# Reading a Binder Interface: Two Helices Against a Jumonji/ARID Domain

The target is Jumonji/ARID domain-containing protein 1D, a histone demethylase, and the chain shown may be only one domain of it. The binder is a 93-residue minibinder.

Target sequence: GSSGSSGHSSAQFIDSYICQVCSRGDEDDKLLFCDGCDDNYHIFCLLPPLPEIPRGIWRCPKCILAECKQPPEAFGFEQATQEYSLSGPSSG

Starting binder sequence: PEARLIRRVMRVMRKIRMNLRAIRMMVRMHRRGRMHLSAEMLRMLIKVLRLDRMRTERYLEVIEEERIRESLRRLIEDLEEAIREVRELLANQ

This is the structural model for those sequences.
């Protein structure tokens, strides 16, 4: 039906956060934000599923794949690491 | 690099602050009788606030820049207060 020109409410400017896999916003304590693209995913909708919300930064498989395609120095994978190790370990 | 992470965190913090400001406005209007917030709407607002708080807490675990950490702590505090306010309204339904 195309009734009601006032079909949207003031909640429209508040994101309702939904999983990109199942398009549902239930089980919100299991919704995870991707820090690469800002999409939400239920941890049980991932492949493989995660047993709990990871701590810190998490990136979805789409973003990980996009990052993996970029660096030529990473073609041998962990070859010339970009994590700078200072010359020799320093004693603390 | 870390600069990209910081820019993303700042953008997300801005979005969360917009949500928070909008929700506080809605609560104020409801308390003054200028807007009615249904129980379903109140539960939605609590969901948004809780998810925003969880994300903010995760950023606090990884961000080292002290100015940003202070802003994250303050945002968490504001989110907790807003959750309490919306829960009060829901309990009165």

The target site combines three kinds of surface. Phe13, Ile14 and Asp15 lie in a helix, and Leu31 and Phe33 lie in strands. The surrounding loops supply Tyr17, Gly25, Gly56 and Ile57, along with a run of acidic residues: Asp26, Asp28, Asp29, Asp35 and Asp38. A binder therefore meets greasy and aromatic patches bordered by negative charge.

Every structure and every change in binding described here is computed by a structure prediction model, not measured. The starting design has no reliable predicted pose, so its contacts cannot be stated. Each candidate changes the working design, which is the best design so far.

## 1. K47E

Lys47 sits on binder helix 2. Without a dependable pose, its partners on the target are unknown. The swap replaces a positive side chain with a negative one.

Predicted affinity is lower, and the starting sequence remains the working design. The variant has no trustworthy pose either. Charge is the likely issue, since a glutamate is poorly matched to a site rich in aspartates.

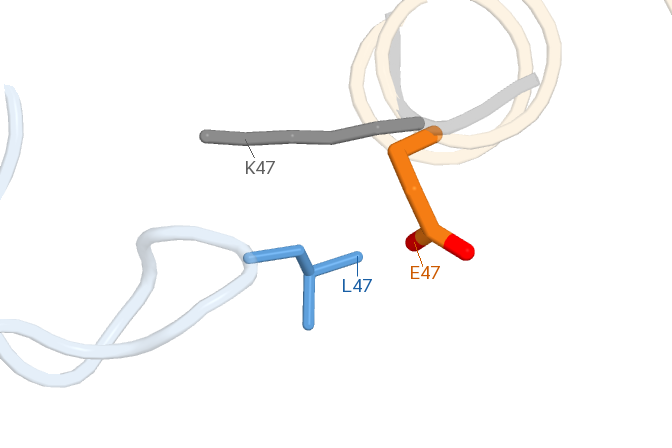
Close-up of K47E with target Leu47 drawn; the old side chain is gray, the new one orange and the target blue. Throughout, dashed lines are the polar contacts of just the one model drawn; the text follows the consensus of the predictions, so the two can differ.

## 2. R8T and V48H

Arg8 is on helix 1 and Val48 on helix 2, again with no contacts that can be assigned. R8T removes a positive charge, while V48H puts a polar ring in place of a small greasy side chain.

The pair underperforms the working design in silico, and neither swap is kept. The pose stays unresolved. Losing a positive charge near an acidic surface may contribute, but the two effects cannot be separated.

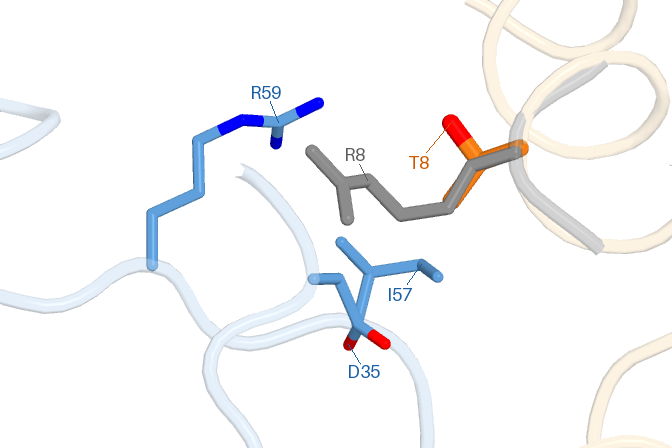
Close-up of R8T, with target residues Asp35, Ile57 and Arg59 drawn.

## 3. N19H

Asn19 is on helix 1, and its contacts are likewise unknown. The swap exchanges a small polar side chain for an aromatic ring that can still hydrogen-bond.

The modelled interface improves, and N19H enters the working design. A confident pose now appears, in which binder His19 packs against target Phe13 and Tyr17 and hydrogen-bonds to Tyr17. A ring that is both aromatic and polar plausibly suits these two neighbors.

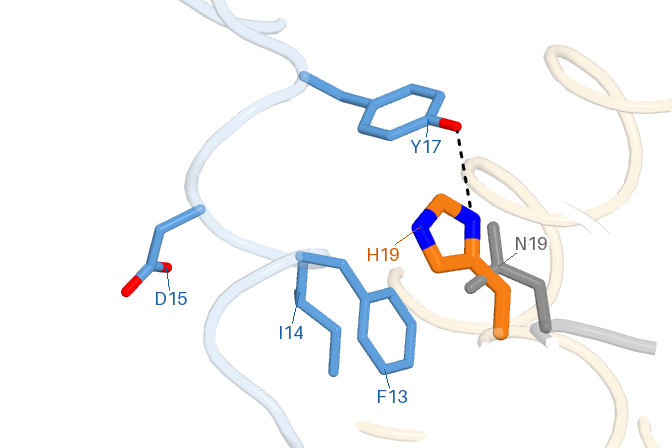
Close-up of N19H, with target residues Phe13, Ile14, Asp15 and Tyr17 drawn.

## 4. H19Y and Y59D

His19 makes the contacts just described. Tyr59, on helix 2, hydrogen-bonds to target Asp35 and packs against Asp35 and Ile57. One swap changes the type of ring; the other replaces a ring with an acid.

Predicted affinity falls sharply, and both swaps are dropped. The confident pose disappears, so no new contacts can be read. An aspartate at position 59 would probably be repelled by Asp35, though H19Y may share the blame.

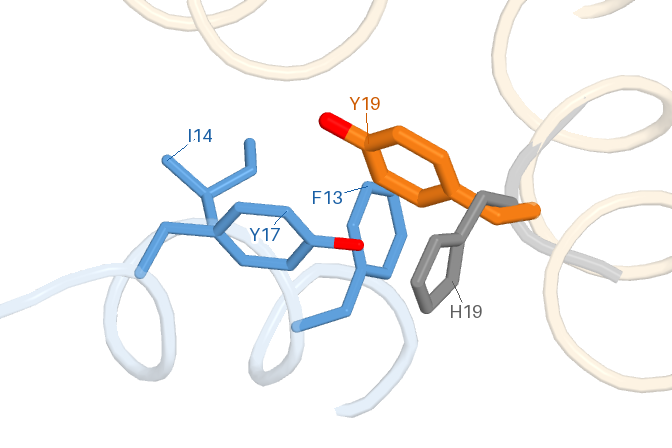
Close-up of H19Y, with target residues Phe13, Ile14 and Tyr17 drawn.

## 5. V48F

With a pose in hand, Val48 on helix 2 can be seen packing against target Phe13, Ile14 and Tyr17. The swap keeps the greasy character but adds a bulky ring.

The modelled interface deteriorates badly, and Val48 stays. No confident pose survives. Because this swap stands alone, the loss belongs to it; the extra size of phenylalanine is the likeliest cause.

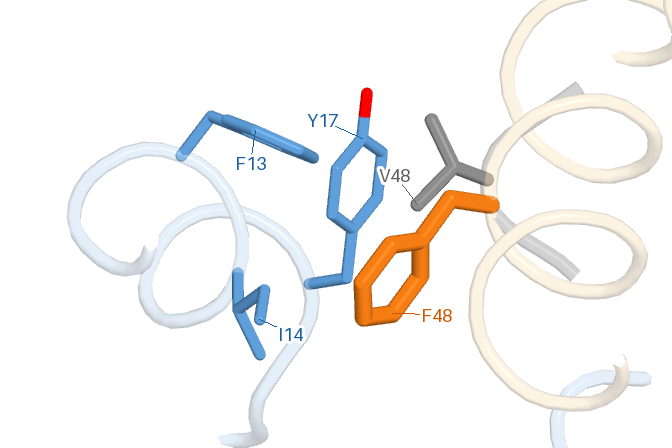
Close-up of V48F, with target residues Phe13, Ile14 and Tyr17 drawn.

## 6. R34Y and L51Y

Arg34 lies in the loop between the helices and has no lasting contact with the target. Leu51, on helix 2, packs against target Tyr17, Asp28, Leu31 and Phe33. Both positions become tyrosine.

This candidate underperforms in silico, and the working design is unchanged. The pose is lost. Tyrosine is larger and more polar than leucine, which may not suit the space Leu51 fills, but R34Y is not ruled out.

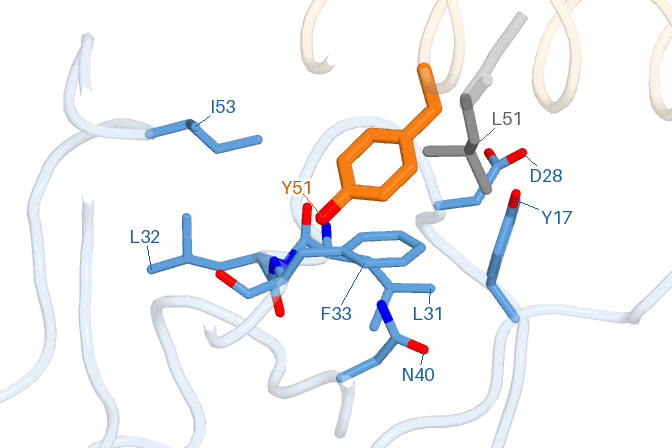
Close-up of L51Y, with target residues including Tyr17, Asp28, Leu31 and Phe33 drawn.

## 7. I23G, L51M and R58N

Ile23, on helix 1, packs against target Phe13. Leu51 holds the contacts listed above, and Arg58, on helix 2, hydrogen-bonds to the backbone of target Gly56. The three swaps remove a side chain, replace a branched one with a flexible one, and trade a long charged group for a short neutral one.

Predicted affinity is lower, and all three are set aside. There is again no confident pose. Glycine offers Phe13 no side chain and tends to loosen a helix, a plausible contribution that this grouping cannot isolate.

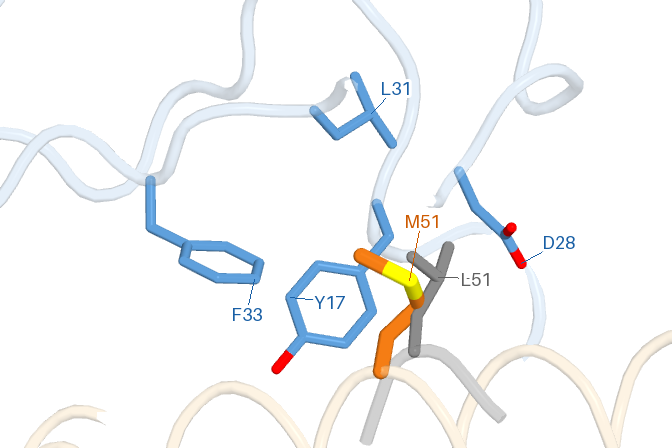
Close-up of L51M, with target residues Tyr17, Asp28, Leu31 and Phe33 drawn.

## 8. M44R, D52E and M54R

All three positions are on helix 2. Met44 packs against target Ile14, Asp52 hydrogen-bonds to and packs against Tyr17, and Met54 makes only slight contact with Asp29. Two methionines become arginines, and one acid becomes a longer acid.

The group outperforms the working design in silico, and all three swaps are carried forward. Arg44 keeps Ile14 and adds a salt bridge with Asp15. Glu52 retains both contacts with Tyr17. Arg54 hydrogen-bonds to the backbone of Asp28, Asp29 and Leu31 and packs against Asp29 and Ile53. Elsewhere, binder Met26 and Met41 now reach Ile14, while His19 no longer packs against Tyr17. Added positive charge beside aspartates is the likely benefit, though the individual shares are unknown.

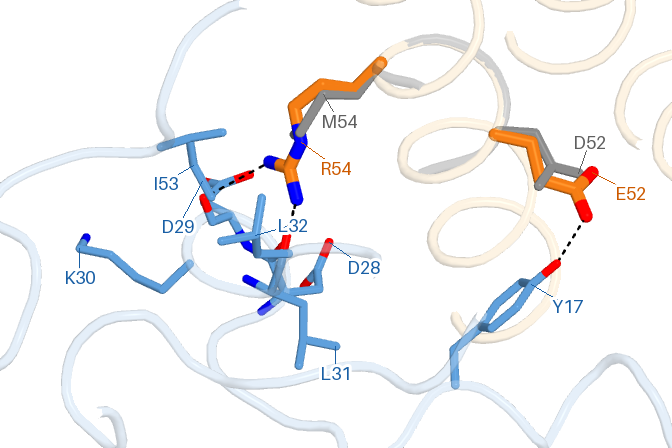
Close-up of M54R and D52E, with target residues including Tyr17, Asp28, Asp29, Leu31 and Ile53 drawn.

## 9. R44H

Arg44 packs against target Ile14 and forms the salt bridge with Asp15. The swap installs a shorter side chain that is usually neutral.

Predicted affinity drops by a large margin, and Arg44 stays. His44 still packs against Ile14 and hydrogen-bonds to its backbone, but the salt bridge is gone. Binder Met41 and Val48 also lose their packing on Ile14, despite new hydrogen bonds from His19 to Tyr17 and from Arg55 to the backbone of Cys34. The missing charge pair is a reasonable explanation.

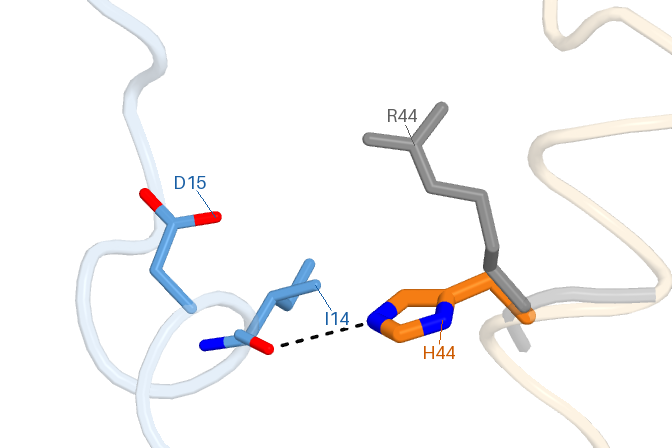
Close-up of R44H, with target residues Ile14 and Asp15 drawn.

## 10. L5Q

Leu5, on helix 1, packs against target Ile57. The swap keeps a similar length but makes the side chain polar.

Predicted affinity is essentially unchanged, and Leu5 is retained. Gln5 still packs against Ile57, and the backbone of binder Glu61 gains a hydrogen bond to target Arg55. The preserved packing may explain why polarity matters little here.

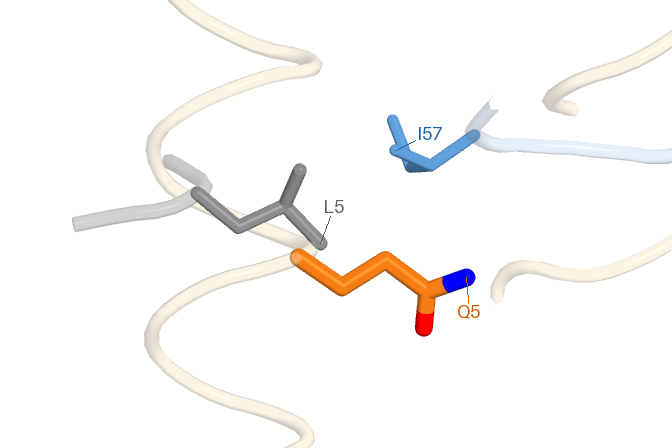
Close-up of L5Q, with target residue Ile57 drawn.

## 11. L51T

Leu51 packs against target Tyr17, Asp28, Leu31 and Phe33. Here it alone changes, to a smaller, more polar residue.

The modelled interface deteriorates, so Leu51 remains. Thr51 keeps Tyr17 and Phe33 but loses Asp28 and Leu31. Arg54 gains a salt bridge with Asp28 yet gives up its hydrogen bonds to the backbone of Asp29 and Leu31. Threonine probably has too little greasy surface for this spot.

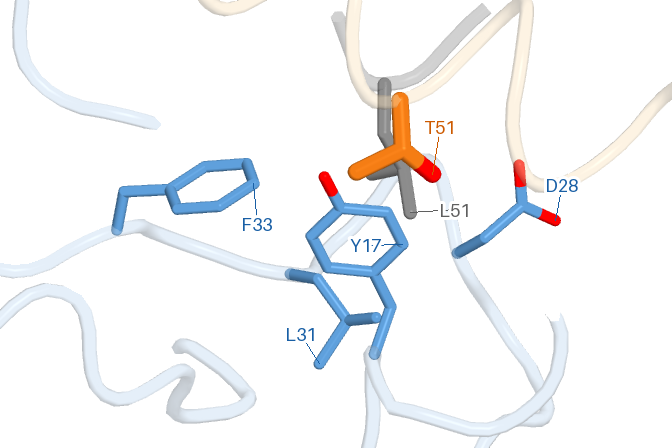
Close-up of L51T, with target residues Tyr17, Asp28, Leu31 and Phe33 drawn.

## 12. L45M and R55M

Leu45, on helix 2, packs against target Ile14. Arg55, on the same helix, packs against Phe33 and forms salt bridges with Asp35 and Asp38. Both become methionine.

Predicted affinity is lower, and neither swap is adopted. Met45 keeps Ile14, and Met55 packs against Tyr17 and Phe33 without the salt bridges. Arg8 gains hydrogen bonds to the backbone of Cys34 and Cys37, while Met26 loses Ile14. The contacts do not settle which change matters most.

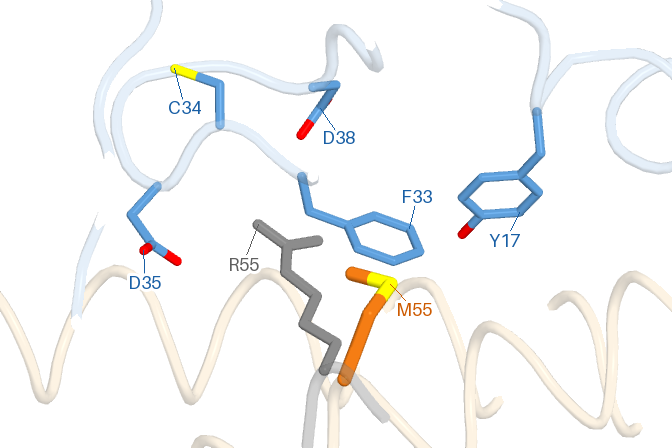
Close-up of R55M, with target residues Tyr17, Phe33, Cys34, Asp35 and Asp38 drawn.

## 13. R4A, R55K and Y59V

Arg4, on helix 1, has no steady partner. Arg55 has the Phe33 packing and two salt bridges, and Tyr59 hydrogen-bonds to target Asp35 while packing against Asp35 and Ile57.

The trio underperforms in silico, leaving the working design as it is. Lys55 keeps only the packing on Phe33, Val59 has no steady contact, and Ala4 gains none. Valine's side chain cannot hydrogen-bond to Asp35, a likely but unisolated part of the loss.

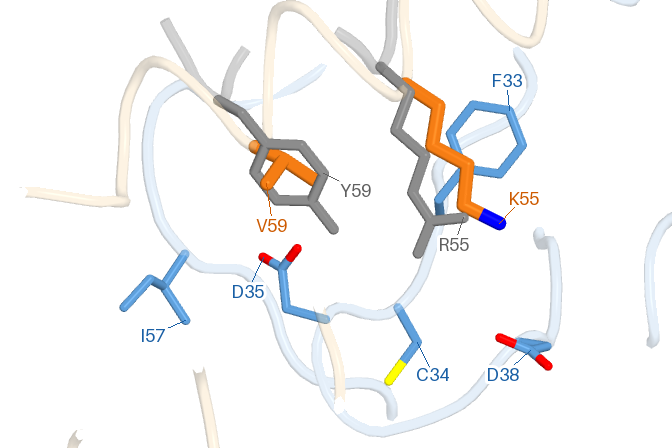
Close-up of R55K and Y59V, with target residues Phe33, Cys34, Asp35, Asp38 and Ile57 drawn.

## 14. M41N, V48F and R54N

On helix 2, Met41 packs against target Ile14, Val48 packs against Phe13, Ile14 and Tyr17, and Arg54 holds its backbone hydrogen bonds and its packing on Asp29 and Ile53.

The modelled interface is much worse, and none of the swaps is kept. The confident pose vanishes. V48F alone has the same effect in candidate 5, so its bulk probably contributes; the two asparagines remain untested on their own.

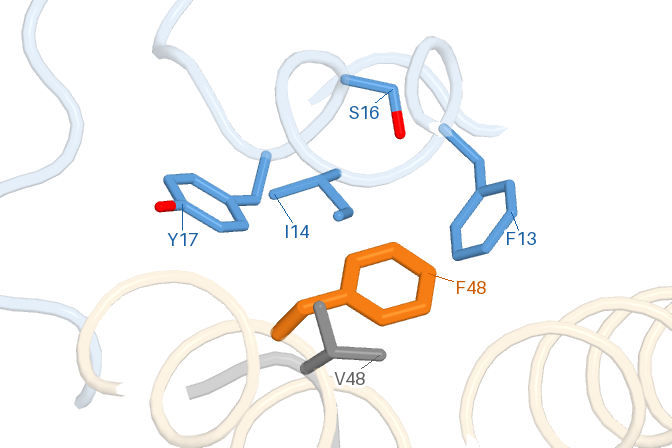
Close-up of V48F, with target residues Phe13, Ile14, Ser16 and Tyr17 drawn.

## 15. K47R and R58H

Lys47 hydrogen-bonds to the backbone of target Gly25 and packs against Asp28. Arg58 hydrogen-bonds to the backbone of Pro54 and Gly56. One swap keeps the positive charge; the other shortens the side chain and adds a ring.

Predicted affinity rises strongly, and both swaps join the working design. Arg47 hydrogen-bonds to the backbone of Tyr17 and Gly25, packs against Gly25 and Asp28, and forms a salt bridge with Asp28. His58 hydrogen-bonds to and packs against Asp35. Arg8 shifts its packing from Asp35 to Cys37 and hydrogen-bonds to that residue's backbone; Arg54 exchanges its Asp29 contacts for packing on Phe33. Arginine's greater capacity for hydrogen bonding may help, but the pair shares the credit.

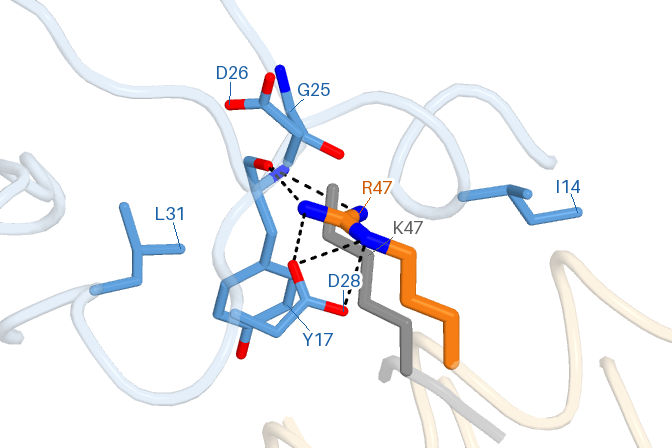
Close-up of K47R, with target residues including Tyr17, Gly25, Asp26 and Asp28 drawn.

## 16. R55A

In the current pose, Arg55 packs against target Phe33 and no longer forms salt bridges. The swap cuts it back to a small, uncharged side chain.

The modelled interface improves, and R55A is carried forward. Ala55 still packs against Phe33, while binder Arg8 and Tyr59 now pack against Asp35. Perhaps a smaller side chain leaves its neighbors more room, though the contacts offer only modest support.

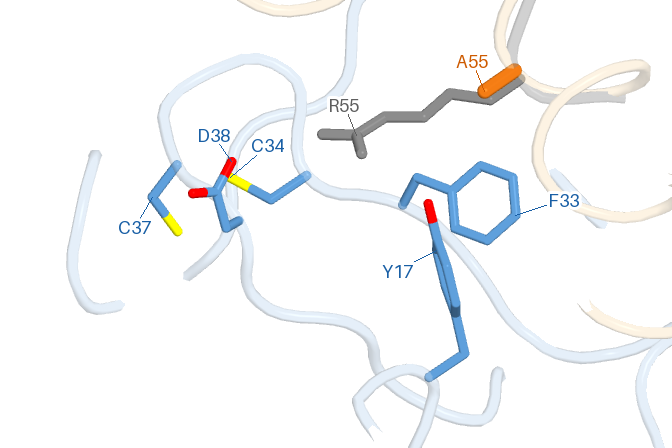
Close-up of R55A, with target residues Tyr17, Phe33, Cys34, Cys37 and Asp38 drawn.

## 17. R47K

Arg47 holds the contacts gained in candidate 15. This swap returns the position to lysine while His58 and Ala55 stay in place.

Predicted affinity falls, and Arg47 stays. Lys47 keeps the hydrogen bond to the backbone of Gly25 and the packing on Asp28, but loses the hydrogen bond to the backbone of Tyr17, the packing on Gly25 and the salt bridge. Arg54 regains a hydrogen bond to the backbone of Asp29. Positive charge alone seems insufficient; arginine's wider hydrogen bonding likely matters.

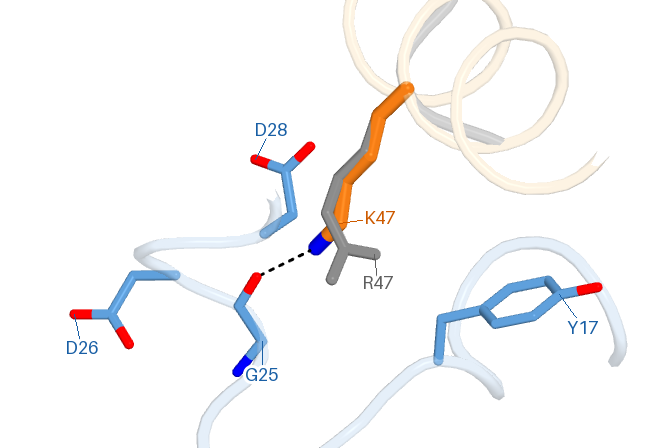
Close-up of R47K, with target residues Tyr17, Gly25, Asp26 and Asp28 drawn.

## The final design

The best design is the one reached at candidate 16, carrying N19H, M44R, K47R, D52E, M54R, R55A and R58H. Its predicted affinity is far higher than the starting design's, and its modelled interface is confident.

Final binder sequence: PEARLIRRVMRVMRKIRMHLRAIRMMVRMHRRGRMHLSAEMLRRLIRVLRLERRATEHYLEVIEEERIRESLRRLIEDLEEAIREVRELLANQ

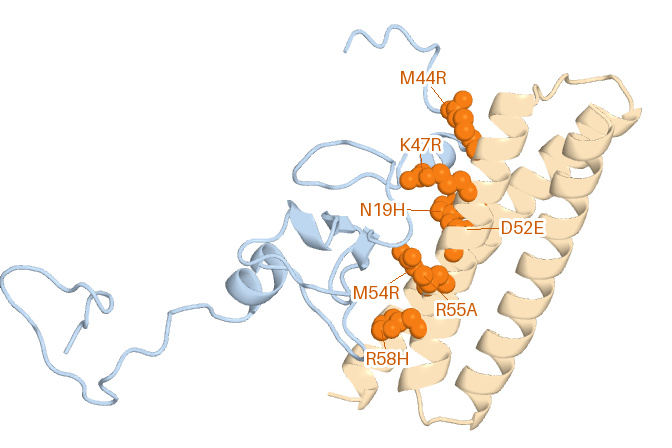
The whole final complex, with the target pale blue, the binder pale orange and the side chains that differ from the start shown as orange spheres.

## What this target wants from a binder

The predictions favor a greasy center flanked by positive charge. Around target Phe13, Ile14 and Tyr17, position 48 needs a compact side chain: valine serves, and phenylalanine alone is very costly. Position 51 favors leucine; threonine alone is worse, and tyrosine and methionine appear only in groups that fare worse. At position 19, histidine improves on asparagine, while tyrosine is tested only alongside Y59D.

Near the aspartates, arginine is the strongest theme, but it must have a partner. Arg44 pairs with Asp15, and histidine there is much worse. Arg47 serves Asp28 and the nearby backbone better than lysine does. Arg54 arrives in a favorable group, so its own share is uncertain. Position 55 shows the limit: alanine beats arginine once the salt bridges are absent, whereas methionine and lysine fall in losing groups tested earlier, when those bridges were present.

Tyr59 and His58 both hydrogen-bond to Asp35, although neither is tested alone. Position 5, over Ile57, tolerates leucine or glutamine. The main things to avoid are excess bulk at position 48, lost greasy surface at position 51 and lost positive charge at position 44. Acidic side chains facing the aspartates also look unwise: K47E fares worse alone, and Y59D does so as part of a pair.